# Side-chain changes in a minibinder against an electron transfer flavoprotein beta subunit

The starting design is a 64-residue, three-helix minibinder modelled against a bacterial protein of the electron transfer flavoprotein beta subunit/FixA family.

Target sequence: MKKIVVLAKQVPDTANVTGDAMKPDGTVNRAALPAIFNPEDLNALEMGLSIGEKLGFEVHVVTMGPPKAVEILKHSLYMGADNVWLISDRRFAAADTLATSYVLAEAVKKLGDVQLVLAGRQAIDGDTAQVGPQVAEKIDFNQVTYVTELKEVDVDHVVLERDGETRSETIRTGFPVLLTVTAEANTPRFPNAARMLQFFRAGLESDFDEESLKIARENGWVVPTWTLDDMGLDPERCGLSGSPTKVHKIKSITLKGTDLQLFNRDKTGIQEMVRNIVKDYVEVER

Starting binder sequence: SMSDKEYRTLKRLINEADRAIKQGDEARVKALARQIMENATDKKLAADLVKDILLHFDRFMKNR

Structure prediction before any mutation:
């Protein structure tokens, strides 16, 4: 089965810092920030879903992170992803972009039959825009960066608009190809209620006891986890060992999850309607 | 964990809400959303389901 792979990252929400996340010295306490699906990776996923629907390709979402990153994989299932994969191992800690792109490239190779890789242009947590292009180099894919529009989709090519430094460019490219997608490219679809009901019980293998694990596997609720050993990776190319840049102090950030995933560009009538229906059952923000 | 009975009830309510959205029936969409809140034991999940339903309804009405 031909595949589309979306590389997604769970990040602290550094774009919407509130007073609770400000330290007395005026710096940001990143540990107090909620964990979110990186916004441009949602745009990448939407594009992948649109192309997958048209061409009959399977959409796979891959994220590298701690077990808590399963939250963005569940979100991906709610949007319509066919398969989701967690890459998680303590030996991946403190990875720079080269170590990270090695692991992600090996994940793409492990899946096989991949025609299209999609990633957001960059992460809002201050990461560079290098991981997508570095993956493309490692898997020997052509790449189109800063994609601002999907113009045409056909069995053997796509036509895209991208943002160049001085002007926009229209690009026709065949498969395989890697795209980096900007926020202008689309409006990510809302999670679907029927899929949320189907997959809200999805989790990692360790979340189930022996009896419930059988049921979870039958229903597709087990999110597979790939470790360094599962992927056959070179430990010297992973994590801090695989990172040419030296980091003297790294603080693990335990991201605060959110229970409410609502993509709402209209804050007036819809928020009030939702609030009026749910306010007697759950805590509602004013 | 959700029982099979609860799962089937919520699935039916969501399917009915989807049909009510396509008919533009705001009163029925709201009534079904309230029934989802009433019938679900996990109220945080129920709130998320209701938010999705109401957002899809709003989008449908804006695009008629």
């Amino acid at each position: 089965m031909k595949k589309i792979v979306v590389l997604a990252k769970q990040v602290p929400d550094t774009a919407n810092v509130t007073g609770d996340a400000m330290k007395p010295d005026g710096t940001v306490n990143r540990a107090a920030l909620p964990a979110i699906f990186n916004p441009e990776d949602l745009n990448a996923l939407e594009m992948g879903l649109s192309i997958g629907e048209k061409l009959g390709f399977e959409v796979h979402v891959v994220t590298m992170g701690p077990p808590k990153a399963v939250e963005i994989l569940k979100h991906s299932l709610y949007m319509g992803a066919d398969n989701v994969w967690l890459i998680s191992d303590r030996r991946f800690a403190a990875a720079d972009t080269l170590a990270t792109s090695y692991v992600l490239a090996e994940a793409v190779k492990k899946l096989g039959d991949v025609q299209l890789v999609l990633a957001g242009r960059q992460a809002i947590d201050g990461d560079t825009a290098q991981v997508g292009p570095q993956v493309a180099e490692k898997i020997d894919f052509n790449q189109v960066t800063y994609v601002t529009e999907l113009k045409e989709v056909d069995v053997d090519h796509v036509v895209l608009e991208r943002d160049g430094e001085t002007r926009s460019e229209t690009i026709r490219t065949g498969f395989p190809v890697l795209l980096t997608v900007t926020a202008e490219a689309n409006t990510p679809r809302f999670p679907n209620a029927a899929r949320m009901l189907q997959f809200f019980r999805a989790g990692l293998e360790s979340d189930f006891d022996e009896e419930s694990l059988k049921i979870a596997r039958e229903n597709g609720w087990v999110v597979p986890t790939w470790t360094l050993d599962d992927m056959g990776l070179d430990p010297e190319r992973c994590g801090l060992s695989g990172s040419p840049t030296k980091v003297h102090k790294i603080k693990s950030i335990t991201l605060k999850g959110t229970d409410l995933q609502l993509f709402n560009r209209d804050k007036t009538g819809i928020q009030e309607m939702v609030r009026n229906i749910v306010k007697d059952y759950v805590e509602v923000e004013r | 964990s959700m029982s099979d009975k609860e799962y089937r009830t919520l699935k039916r309510l969501i399917n009915e809400a989807d049909r009510a959205i396509k008919q533009g029936d705001e009163a029925r969409v709201k009534a079904l959303a309230r029934q989802i809140m009433e019938n679900a034991t996990d109220k945080k999940l129920a709130a998320d389901l209701v938010k999705d339903i109401l957002l899809h309804f709003d989008r449908f009405m804006k695009n008629r």

The binder sits across two largely hydrophobic patches. Its N-terminus and helix 1 lie against target A193, A194, L197 and F200, while helix 2 faces target M273, I277, V278 and Y281. Helix 3 reaches both patches and the target loop around F190. All structures and binding outcomes here are computational estimates, and none has been measured.

## Round 1: E26Y, L49W and V50L

With E26Y in helix 2 and L49W and V50L in helix 3, predicted affinity falls sharply. In the starting binder, E26 grazes target M273, L49 rests on target A193 and M196, and V50 meets target V278. The variant has no reliable placement. Larger side chains may crowd helix 3's interface, though no single change can be blamed.

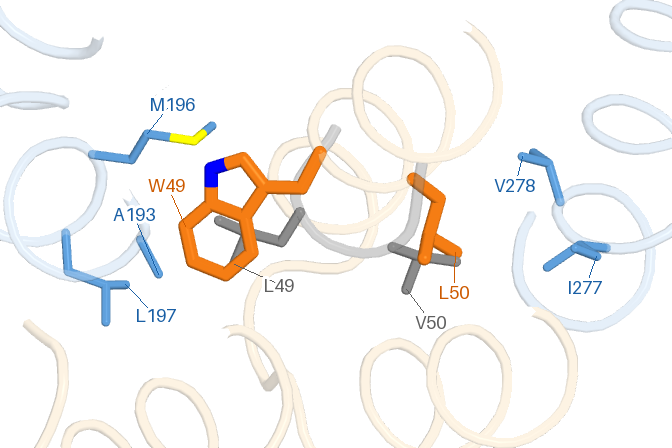
Binder L49W and V50L, with old side chains in gray, new ones in orange, and target A193, M196, L197, I277 and V278 in blue. Dashes in these pictures mark polar contacts in a single prediction; some don't hold up in repeat predictions, and the text doesn't count them.

## Round 2: L10K

L10K, in helix 1, scores below the starting design. Lysine still touches target L197, as leucine does, but the binder shifts. It gains contacts with target F190 and R201, while losing those from binder M2 to target L197 and binder L49 to target A193, plus binder K44's salt bridge to target D259. A charged side chain probably suits this hydrophobic spot less well.

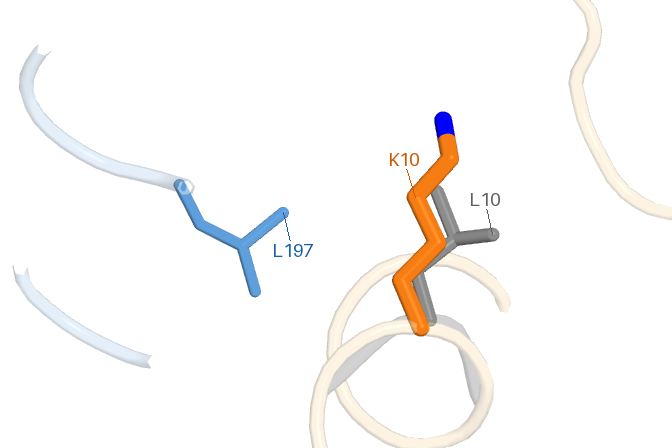
Binder L10K beside target L197, with the old binder laid onto the new pose.

## Round 3: M2W, K51A and L54M

Combining M2W, K51A and L54M puts the variant far below the start. Beforehand, binder M2 in the N-terminal loop touches target L197 and F200. On helix 3, K51 leans on target V274, and L54 on target M273, V274 and I277. No dependable pose emerges afterward, so the contacts cannot explain the drop.

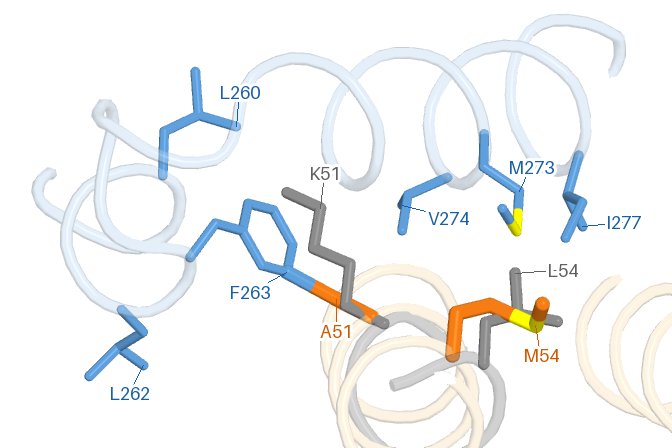
Binder L54M and K51A with target L260, L262, F263, M273, V274 and I277.

## Round 4: E26S, E38W and D48H

E26S, E38W and D48H together bring a steep fall in predicted affinity. The original helix 2 glutamates, E26 and E38, only brush target M273 and Y281 respectively, while helix 3's D48 lies against target M196. The new complex is too uncertain to show which change matters.

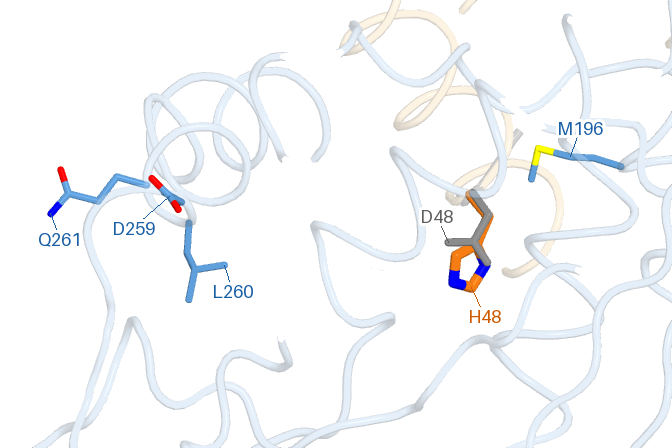
Binder D48H with target M196, D259, L260 and Q261.

## Round 5: L10A, A47M and L55E

The variant carrying L10A, A47M and L55E scores far below the start. Originally, binder L10 contacts target L197, A47 contacts target V278, and L55 nestles among target F190, L262 and I270. The variant cannot be placed with confidence. Putting a charge in that hydrophobic cluster is one plausible cost, alongside shrinking position 10 and enlarging position 47.

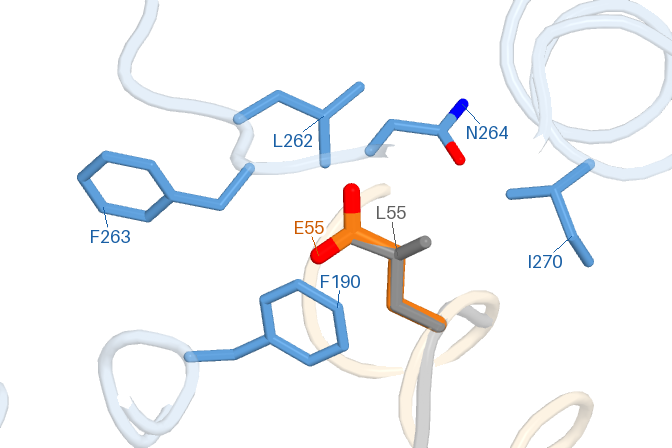
Binder L55E near target F190, L262, F263 and I270, with the variant laid onto the earlier pose.

## Round 6: N15R, L54F and D58E

After N15R, L54F and D58E, predicted affinity falls. Binder position 15, in helix 1, makes no lasting target contact in either form. Binder F54 keeps target V274 and I277 but loses M273, and binder E58 only skims target I270, where aspartate sits snugly. Contacts with target Y281, D259 and M196 are lost elsewhere, perhaps because the ring disturbs how helix 3 sits.

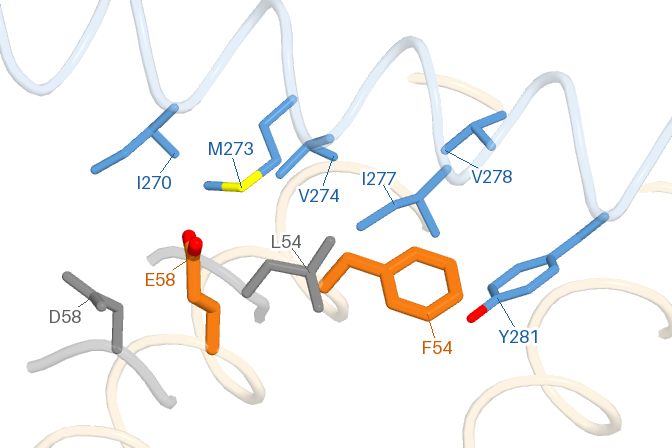
Binder L54F and D58E with target I270, M273, V274, I277, V278 and Y281.

## Round 7: K11A, D48P and L54R

K11A, D48P and L54R leave the design far below the start. Before the changes, binder K11 grazes target L197, D48 meets target M196, and L54 covers target M273, V274 and I277. The resulting pose is unreliable. Proline may disrupt helix 3, and arginine is probably a poor match for that nonpolar surface.

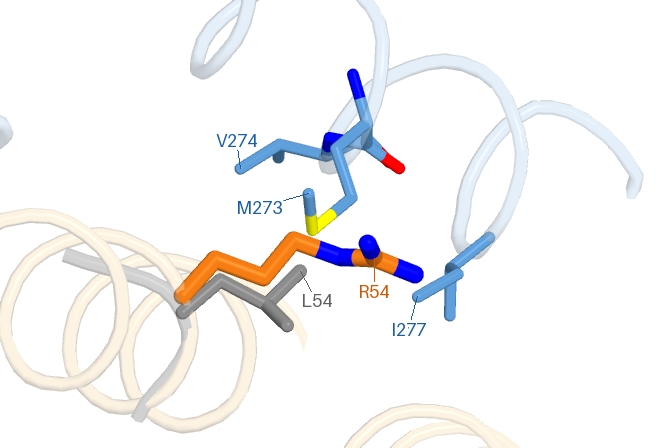
Binder L54R with target M273, V274 and I277, the variant superimposed on the earlier pose.

## Round 8: M2V, L49F and L54F

With M2V, L49F and L54F, the variant scores below the start, which remains the best design so far. The original M2 and L49 touch the target patch around M196 and L197, and L54 the patch around V274. New contacts cannot be assigned reliably, but rounds 1 and 6 also suggest that rings fit poorly at binder positions 49 and 54.

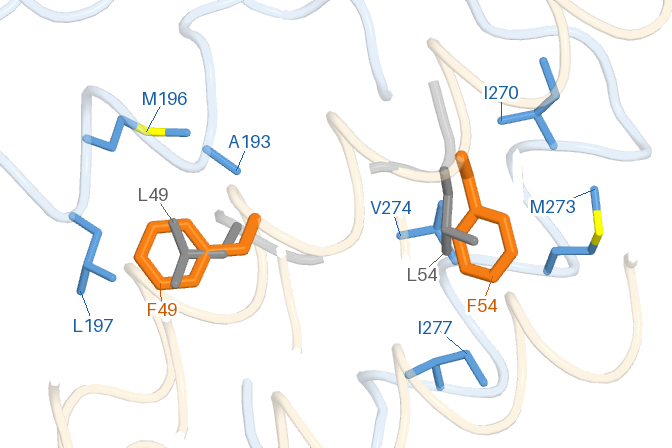
Binder L54F and L49F with target A193, M196, L197, I270, M273, V274 and I277.

## Round 9: A33G and R59E

With A33G and R59E, predicted affinity rises, and both changes are carried forward. In helix 2, glycine gives up most of alanine's contact with target I277. In helix 3, position 59 only brushes target F190 before and after, but binder H56 now settles against that ring. This contact may contribute, although the two changes cannot be separated.

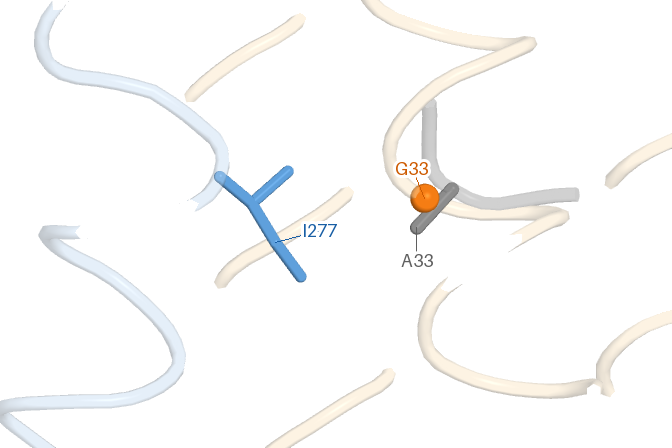
Binder A33G beside target I277.

## Round 10: Y7E and K43R

Y7E with K43R scores below the best design so far. In helix 1, position 7 trades tyrosine's contact with target L197 for a salt bridge to target R201. In helix 3, K43 rests on target Y281, whereas arginine only grazes Y281 and V282. Binder E38 gains target Y281, but binder A47 and V50 leave target V278, and H56 leaves target F190. The salt bridge apparently does not repay the lost packing.

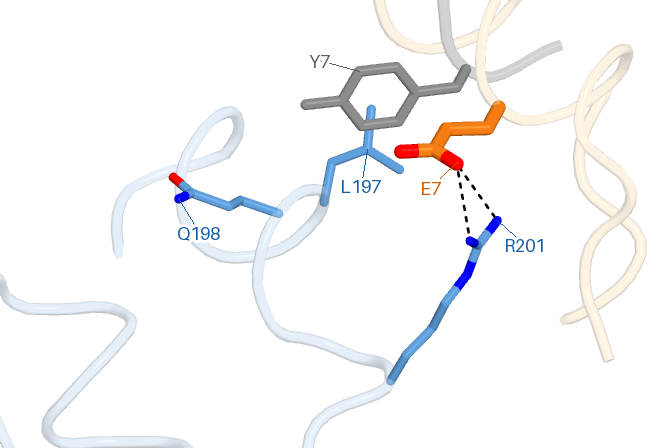
Binder Y7E with target L197, Q198 and R201.

## Round 11: E26G, H56F and E59T

On making E26G, H56F and E59T, predicted affinity falls. Binder position 26 loses target M273, position 56 moves from target F190 to P191, and position 59 swaps a glancing contact with target F190 for one with target L42. The binder shifts, separating its V50 from target V278 and breaking its D52's hydrogen bond to the target A193 backbone. This repositioning may account for the decline.

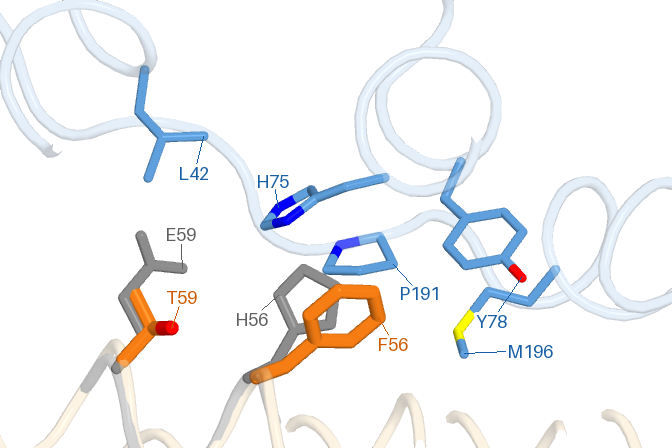
Binder H56F and E59T with target L42, H75, Y78, P191 and M196, the old binder overlaid on the new pose.

## Round 12: L49M

L49M alone scores far above the best design so far and is kept. Leucine at this stage contacts only target A193, while methionine spans A193 and M196. Binder L45 and D48 also close onto target M196, and binder K51 replaces H56 against target F190. Methionine's flexible, unbranched chain probably supplies reach without the rigid bulk of tryptophan or phenylalanine.

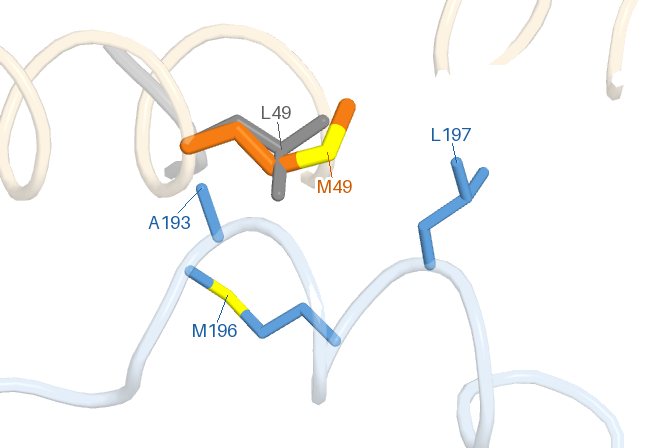
Binder L49M with target A193, M196 and L197.

## Round 13: D42N, K44E and D52I

D42N, K44E and D52I make predicted affinity rise, and all three are carried forward. Binder N42, in a loop, gains a faint contact with target F200, and position 44 still just brushes target V282. Binder position 52 gives up target F190 and the hydrogen bond to A193, stays against target P191, N192 and A193, and adds M196 and F263.

Nearby, binder I53 meets target A193, and binder H56 regains target F190 from K51 while hydrogen bonding to the target P191 backbone. Broader hydrophobic packing is a plausible explanation, though D52I is not tested alone.

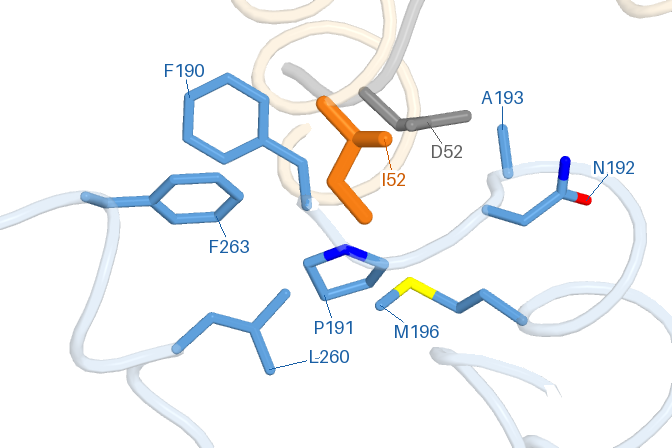
Binder D52I with target F190, P191, N192, A193, M196, L260 and F263.

## Round 14: L45G

With L45G, predicted affinity falls steeply. This helix 3 leucine lies against target M196 and F200, whereas glycine scarcely reaches F200. Binder M2, D48 and M49 also lose contacts with target F200, M196 and A193 respectively. Leucine seems to support the surrounding interface, and glycine may also loosen the helix.

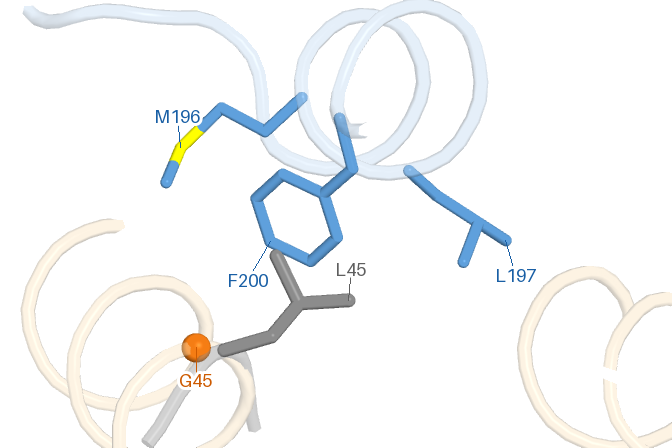
Binder L45G with target M196, L197 and F200.

## Round 15: K51M, I52L and H56Q

K51M, I52L and H56Q leave predicted affinity about level and are not kept. Binder M51 retains target V274 and gains L260, but lacks lysine's contact with target F263 and salt bridge to D266. Binder L52 holds target P191, A193 and M196 while losing N192 and F263. Binder Q56 keeps neither of histidine's partners, target F190 and P191. The contacts do not explain why these losses cost so little.

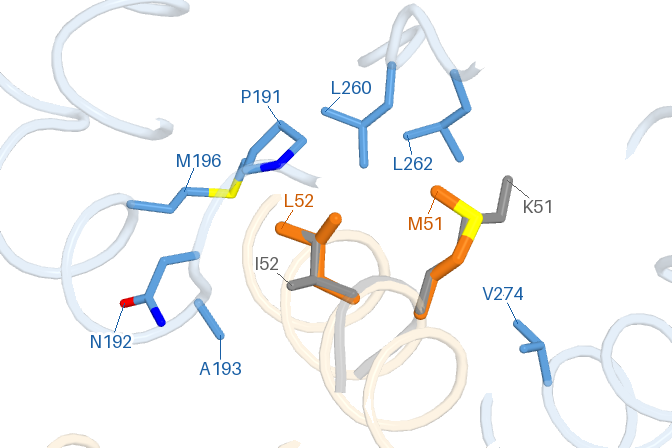
Binder I52L and K51M with target P191, N192, A193, M196, L260, L262 and V274.

## The final design and what the predictions favor

The best design overall comes from round 13. It carries A33G, D42N, K44E, L49M, D52I and R59E, scores far above the start, and has a confidently predicted interface.

Final binder sequence: SMSDKEYRTLKRLINEADRAIKQGDEARVKALGRQIMENATNKELAADMVKIILLHFDEFMKNR

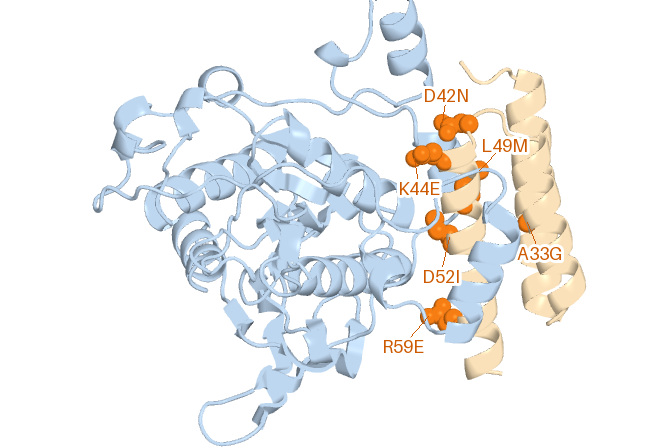
The final complex, with the target pale blue, the binder pale orange, and side chains that differ from the start as orange spheres.

The predictions favor a binder whose helix 3 presents nonpolar, nonaromatic side chains to both target patches. The clearest evidence is for leucine at binder position 45, against target M196 and F200, and methionine at 49, against target A193, M196 and L197. On helix 1, position 10 prefers leucine to lysine beside target L197.

Less directly, grouped changes support isoleucine at binder position 52 near target P191 and M196, with leucine apparently tolerated. They also favor keeping binder L54 against target M273, V274 and I277, binder L55 against target F190 and I270, and binder Y7 against target L197.

The predictions argue against glycine at binder position 45 and, more tentatively, proline at 48, aromatic rings at 49 or 54, and charges at 7, 54 or 55. On this surface, they favor preserving close hydrophobic packing over trading it for a salt bridge.